Target, a DUF1934 domain-containing protein from an unclassified Krampusvirus: MQFNGKIDQLAFISHSEADTQKIKETLGLQNAEWTEDICVASGEVRGQTGTNKARLLFNYDMGIEVEILQYLEGPNYASNLHGQRICHYGIHATAGKEVPTFDAPIIQRVKTRSHTNEFLLKTGRRYQYTIYDTMLTLGVYTKVIERIEDGS

Starting design, a 94-residue helical minibinder: MSEEDRKKFIELKERLRALVNKVEARPGNKITEEDIKELREIIRKLAKIAQKNKEEILDEASEDDREYRKVNALLQKADKILEENGIEFESLLQ

In silico complex, binder last:
């Protein structure tokens, strides 16, 4: 089956405010607008059931969704990476179509519980994030972002 | 969104950005009564367009979804400003 999704996210790992500022500066986005989302998600992380908490910063000015990902609590796939590096590229799965899969081990699969409040619409958007360990072949992890319904 | 709705949504986004930037440039992020009136007008108009176009906006990663998310980022800043000034965001939807 052909690819059912769009590569439309690039994510950088941050372990500190210094990392975050360096990423922004390197991209020329230090004065840009960044959306903050505090994301709590639960599922399987490196073979163990767990919950993690991350600070996500998003920017949309470069024609792709740029994410600065900082894990704050709990187990995760990326804390062992050097700060400022690309941790994953992301694919938003198309609603109603088959979700993309990859021939690589799943290193993290979590469902979100908390999201930044949406002010104009009460959409209730939740996501399942599946991280495939494609580091050996691609030099970066692969994230599939699937919109899910509450209670899934 | 129709071209008309998209153009208006983007114009309102730019008005919102300008207002947020103006307030953030002030010491203590002080917001005036005139600023609140403008913010309320912008928010109500954005909400009307968003509700009308909910299905298109919910099309994940579409152009309309991206514009909505950019507006939401600015509203997050506006909500923080309002909170710092003792104002509930929901009071502007009235």
């Amino acid at each position: 089956m052909q690819f059912n999704g769009k590569i439309d996210q690039l994510a950088f790992i941050s372990h500190s405010e210094a990392d975050t500022q360096k990423i922004k500066e390197t991209l020329g986005l230090q004065n840009a607008e960044w959306t903050e989302d505090i994301c709590v998600a639960s599922g399987e992380v490196r073979g163990q059931t767990g919950t993690n908490k991350a600070r996500l910063l998003f920017n949309y000015d470069m024609g792709i969704e740029v994410e600065i990902l900082q894990y704050l609590e709990g187990p995760n796939y990326a804390s062992n990476l050097h700060g400022q590096r690309i941790c994953h590229y992301g694919i938003h799965a198309t609603a109603g179509k088959e979700v993309p899969t990859f021939d690589a081990p799943i290193i993290q699969r979590v469902k979100t519980r908390s999201h930044t409040n949406e002010f104009l619409l009460k959409t209730g958007r939740r996501y399942q994030y599946t991280i495939y360990d494609t580091m050996l072949t691609l030099g970066v992890y692969t994230k599939v972002i699937e919109r899910i319904e509450d209670g899934s | 969104m129709s071209e008309e709705d998209r153009k208006k949504f983007i114009e309102l986004k730019e008005r919102l950005r300008a207002l947020v930037n103006k307030v953030e440039a002030r010491p203590g992020n002080k917001i005036t009564e005139e600023d609140i009136k403008e913010l309320r007008e912008i928010i109500r108009k954005l909400a009307k367009i968003a509700q009308k176009n909910k299905e298109e906006i919910l099309d994940e990663a579409s152009e309309d979804d991206r514009e909505y998310r950019k507006v939401n980022a600015l509203l997050q800043k506006a909500d923080k400003i309002l909170e710092e000034n003792g104002i509930e965001f929901e009071s502007l939807l009235q």

The target site includes a hydrophobic loop segment (F119, L120, L121), a patch around T35, F58 and Y60, and a partly basic group made up of H92, R125, Y127 and R147. Binder helices 2, 3 and 4 meet the hydrophobic loop, helix 3 also runs past target T35 and Y60, and the binder loop after helix 2 faces target H92 and Y127. Nothing here is measured: structures and outcomes alike come from computational prediction.

## Step 1: Q51E

Binder Q51, on helix 2, only grazes target L120 and L121. With glutamate there, the design scores below the start, which remains the running best.

E51 keeps a faint contact with target L121. Polar contacts appear elsewhere, including a salt bridge from binder R69 to target E65, but bring no net gain. A negative charge beside the target's leucines may be the cost.

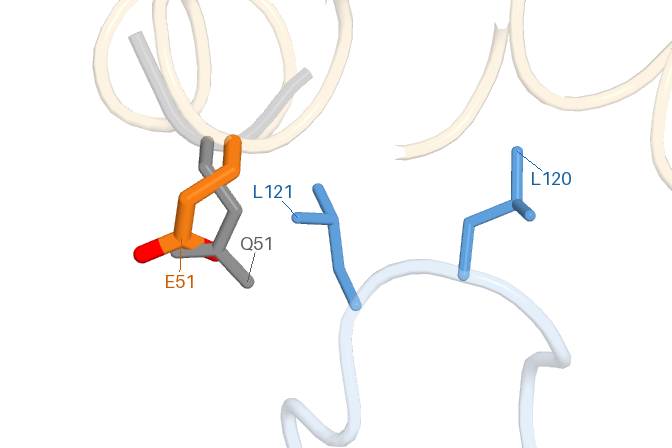
Q51E with target L120 and L121; the old side chain is gray, the new one orange and the target residues blue. The close-ups each come from a single predicted structure, whose polar contacts are dashed; the description keeps to bonds found in a majority of the models.

## Step 2: R69M

Binder R69, on helix 3, lies against target Y60 and hydrogen-bonds to Y127, with its positive charge close to that of target R125. Methionine is favored by the calculation, and R69M enters the running best.

M69 nestles against target T35, F58 and Y60 and makes a backbone hydrogen bond to T35. Elsewhere, binder L58 packs against target R147, binder E60 hydrogen-bonds to target H92, and binder E90 pairs with target K122. The mutation probably both relieves charge repulsion and fits a flexible nonpolar chain to an aromatic patch.

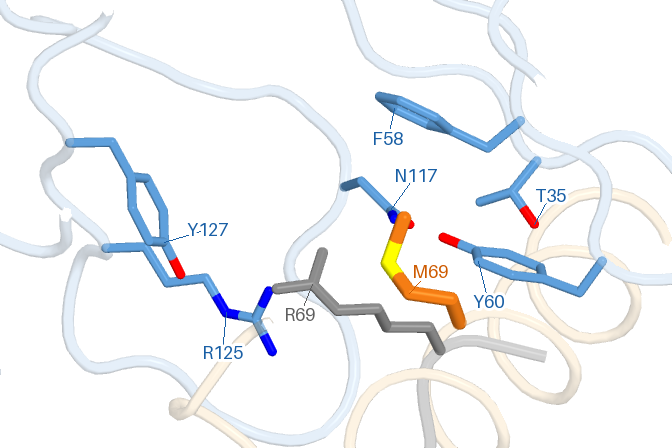
R69M among target T35, F58, Y60, R125 and Y127.

## Step 3: L58Y

On helix 2, binder L58 rests against target L121, R125 and R147. The predicted effect of tyrosine is negative, so leucine stays.

Of those partners Y58 retains only R147, through packing and a backbone hydrogen bond, and binder E60 loses its hydrogen bond to target H92. The larger, flat ring seems unable to fill the space as leucine does.

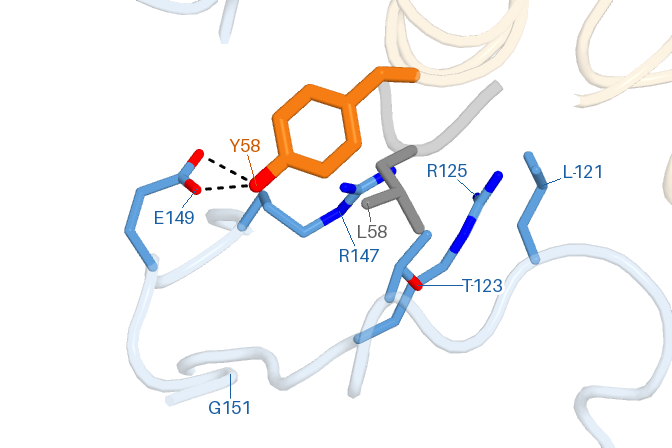
L58Y with target L121, T123, R125 and R147.

## Step 4: F89S

Binder F89, on helix 4, meets the ring of target F119. Serine is predicted to be strongly deleterious and is not kept.

The binder can no longer be placed reliably on the target, so there are no new contacts to interpret. Losing a large nonpolar side chain plausibly loosens the hold on target F119, the packing of helix 4, or both.

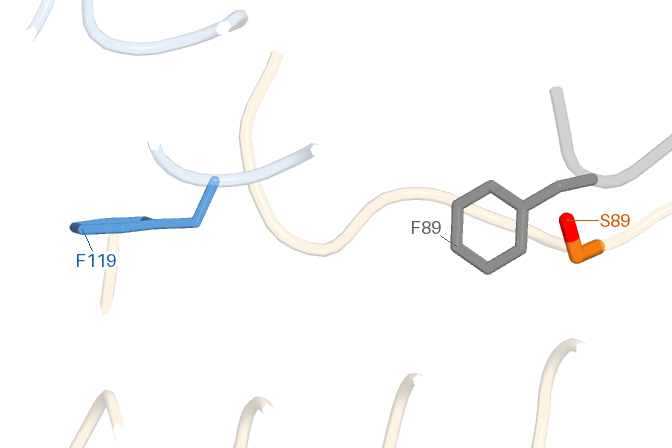
F89S beside target F119.

## Step 5: E90I

The neighboring binder residue, E90, forms a salt bridge with target K122. Isoleucine is predicted to weaken binding, and the running best is unchanged.

I90 makes no consistent contact with the target. Binder Q51 gains contact with target L121 and a hydrogen bond to the L120 backbone, but these apparently do not repay the lost charge pair.

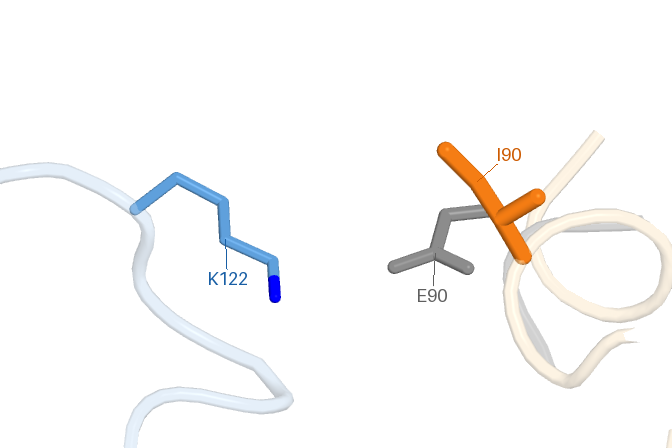
E90I beside target K122.

## Step 6: A73R

Binder A73, on helix 3, sets its methyl group against target T35. The arginine variant scores far below the running best and is dropped.

The calculation yields no trustworthy arrangement of the complex. A likely reading is that helix 3 passes too close to the target strand here to admit a long, charged side chain.

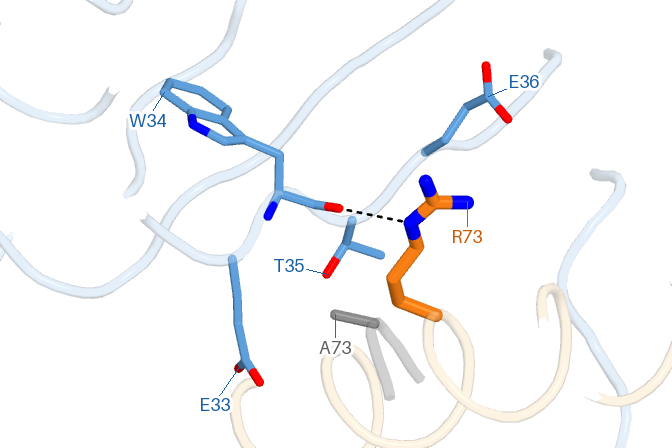
A73R with target E33, W34, T35 and E36.

## Step 7: F89Y

This mutation adds a hydroxyl to binder F89, whose ring lies against target F119. It is heavily disfavored by the calculation, and phenylalanine stays.

Y89 still touches target F119, but the interface shifts elsewhere. Binder M69 loses target F58, binder L58 stops packing against target R147, and binder E60 trades its hydrogen bond with target H92 for a salt bridge with R147. Binder Q76 gains target T35. Perhaps making room for the hydroxyl displaces the binder. Together with serine, this suggests that the position needs both bulk and a wholly nonpolar side chain.

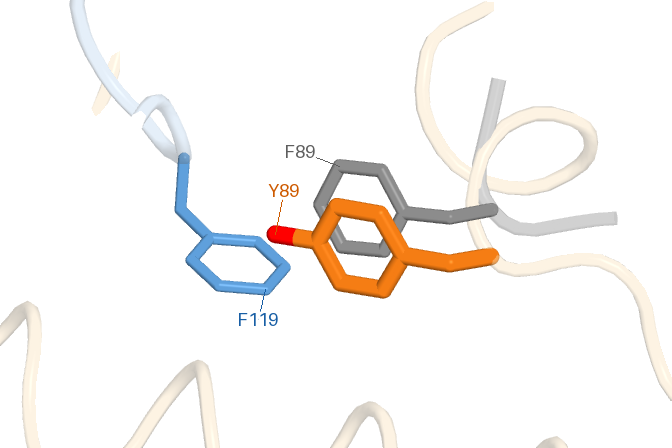
F89Y beside target F119.

## Step 8: M69I

Binder M69 spans target T35, F58 and Y60, with a backbone hydrogen bond to T35. Isoleucine has a large negative predicted effect, so methionine is retained.

I69 reaches only target Y60. Binder K70 loses its contact with that ring, binder E60 loses its hydrogen bond to target H92, and binder Y68 gives up a hydrogen bond to the target L121 backbone while engaging E118. Hydrophobicity alone seems insufficient: the patch probably needs methionine's longer, unbranched chain.

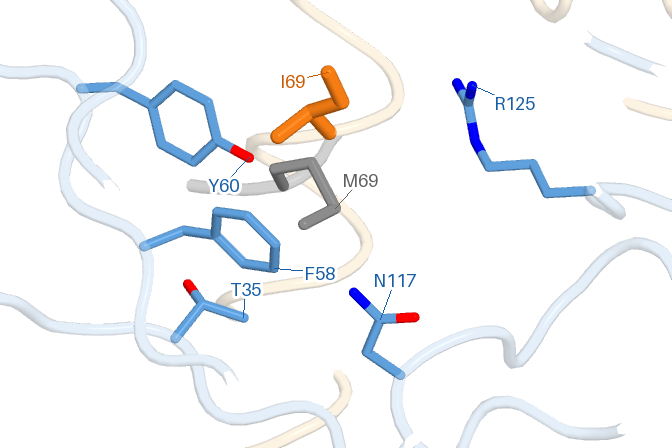
M69I among target T35, F58, Y60 and R125.

## Step 9: E60G

Binder E60, in the loop after helix 2, packs against and hydrogen-bonds to target H92 and Y127, and forms a salt bridge with R125. Glycine is predicted to be beneficial, and E60G joins R69M in the running best.

G60 merely brushes target H92 and Y127, and binder I57 loses contact with target L121. The contacts do not explain the gain. Glycine may let the loop relax, or spare the cost of partly burying a carboxylate.

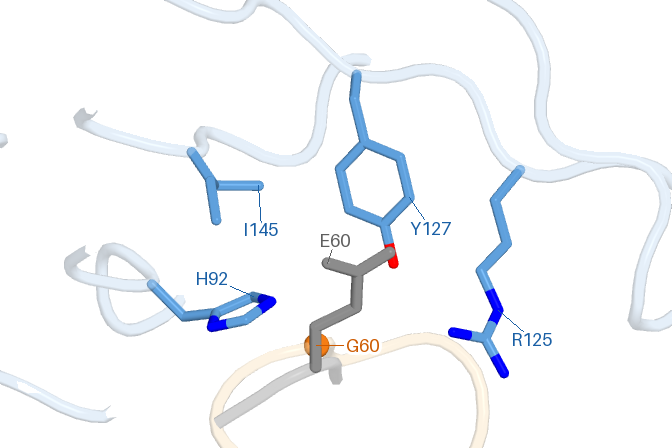
E60G with target H92, R125, Y127 and I145.

## Step 10: D65Y

Binder D65, early in helix 3, makes a salt bridge with target R125. Tyrosine is predicted to strengthen binding, and D65Y is carried forward.

Y65 still engages target R125, now through a hydrogen bond, and binder L46 comes into contact with target L120. A larger, neutral partner for the arginine may seat the binder better while costing less to remove from water.

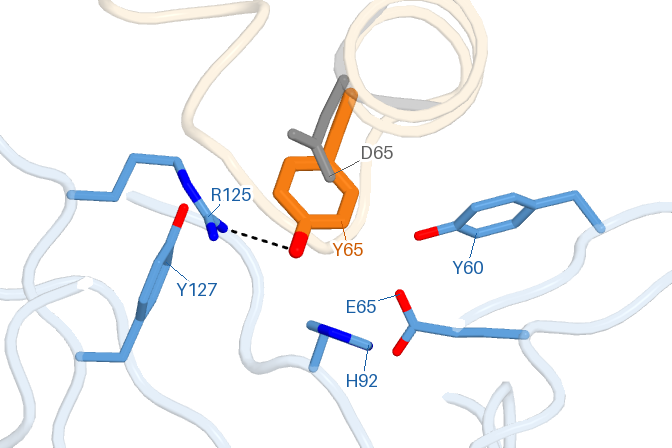
D65Y among target Y60, E65, H92, R125 and Y127.

## Step 11: L93Y

Near the end of helix 4, binder L93 has only marginal contact with target F119. Tyrosine is predicted to be neutral and is not adopted.

Y93 hydrogen-bonds to the backbone of target F119 and to K122, and also leans on that lysine. So near the chain end, these bonds may simply replace ones made with water.

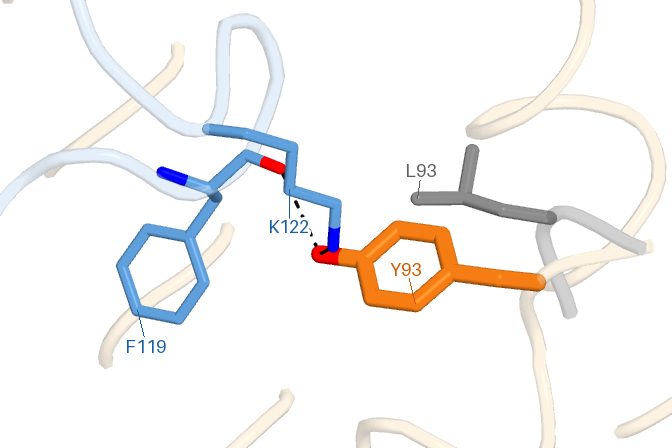
L93Y with target F119 and K122.

## Step 12: K70R

Binder K70, on helix 3, lies along target Y60. Arginine scores about level with the running best, which keeps lysine.

R70 preserves the packing and adds a hydrogen bond to the backbone of target Y60. Either long, basic side chain appears able to cover the ring, with little predicted value in the extra bond.

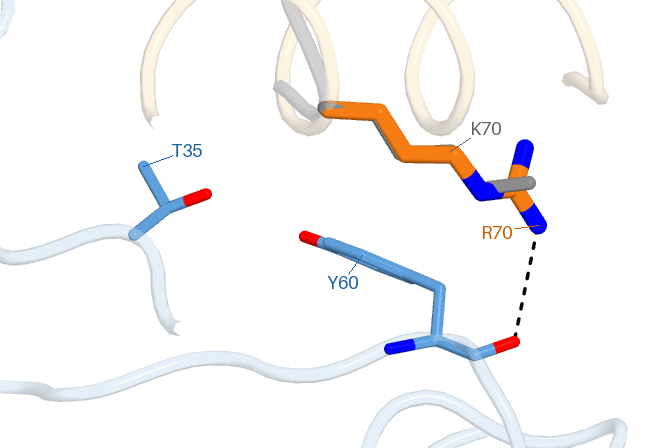
K70R with target T35 and Y60.

## Step 13: Q51N

In the running best, binder Q51 sits against target L121. Shortening it to asparagine is neither favored nor disfavored, and glutamine remains.

N51 keeps that contact and hydrogen-bonds to the target L120 backbone. Binder N72 gains a hydrogen bond to target N117, while binder M69 loses its packing against target T35, so the changes may cancel. Compared with glutamate, tested on the starting design, an uncharged amide seems better tolerated beside the leucines.

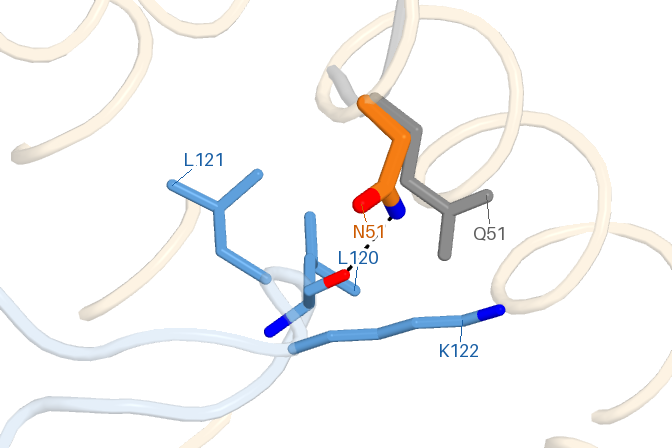
Q51N with target L120, L121 and K122.

## Step 14: L75I

Binder L75, on helix 3, contacts target F119 and L120. The predicted effect of isoleucine is negligible, and leucine is kept.

I75 touches the same residues. Again binder N72 bonds to target N117 and binder M69 stops packing against target T35. This part of the target loop apparently accepts either branching pattern in a nonpolar side chain of this size.

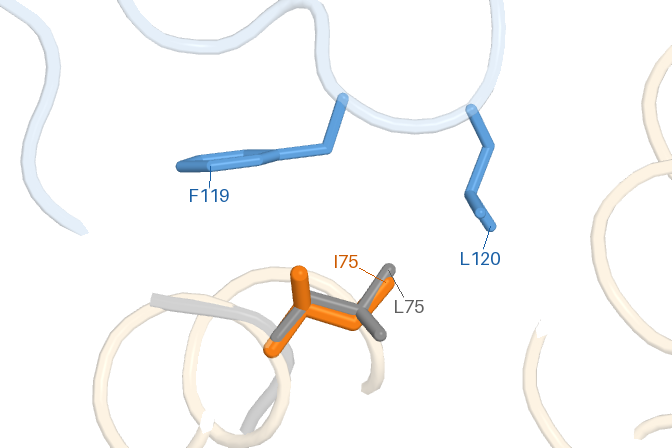
L75I with target F119 and L120.

## Step 15: K54F

Binder K54, on helix 2, rests on target L121 and hydrogen-bonds to T123. Phenylalanine scores about the same, leaving the running best as it is.

F54 packs against both target L121 and T123. The added nonpolar contact probably offsets the lost hydrogen bond.

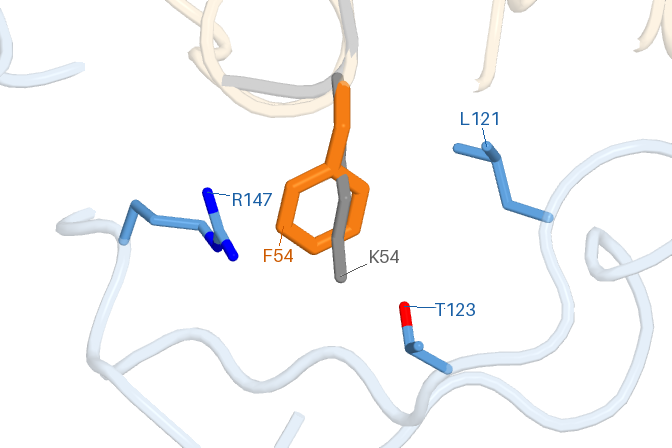
K54F with target L121, T123 and R147.

## Final design and site preferences

The overall best is R69M+E60G+D65Y, which scores far above the start and has a confidently predicted interface.

Final sequence: MSEEDRKKFIELKERLRALVNKVEARPGNKITEEDIKELREIIRKLAKIAQKNKEEILDGASEDYREYMKVNALLQKADKILEENGIEFESLLQ

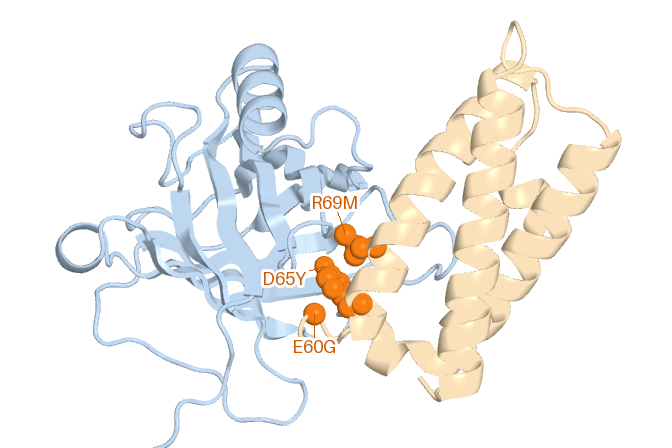
The final complex, with the target pale blue, the binder pale orange and the side chains changed by R69M+E60G+D65Y as orange spheres.

The predictions favor a largely nonpolar cover over target F119, L120 and L121, supplied by binder L46, A50, I57, L58, Y68, L75 and F89. Among the residues tried, phenylalanine is strongly preferred at binder position 89 and leucine is preferred at 58, while 75 takes leucine or isoleucine. Against target T35, F58 and Y60, the calculation favors a long, flexible, uncharged chain at binder position 69 and the small alanine at 73.

Near target H92, R125 and Y127, glycine at binder position 60 and tyrosine at 65 score above the original acids, despite the salt bridges given up. Glutamate is still favored at binder position 90, opposite target K122. Binder positions 54, 70 and 93 tolerate the alternatives tried, and 51 accepts either amide, so an added hydrogen bond does not by itself promise a predicted gain.

On the binder, the predictions argue against a positive charge at 69 near target R125, a negative charge at 51 beside the target leucines, and tyrosine at 58. They argue most strongly against isoleucine at 69, a long charged side chain at 73, and a hydroxyl-bearing replacement for F89.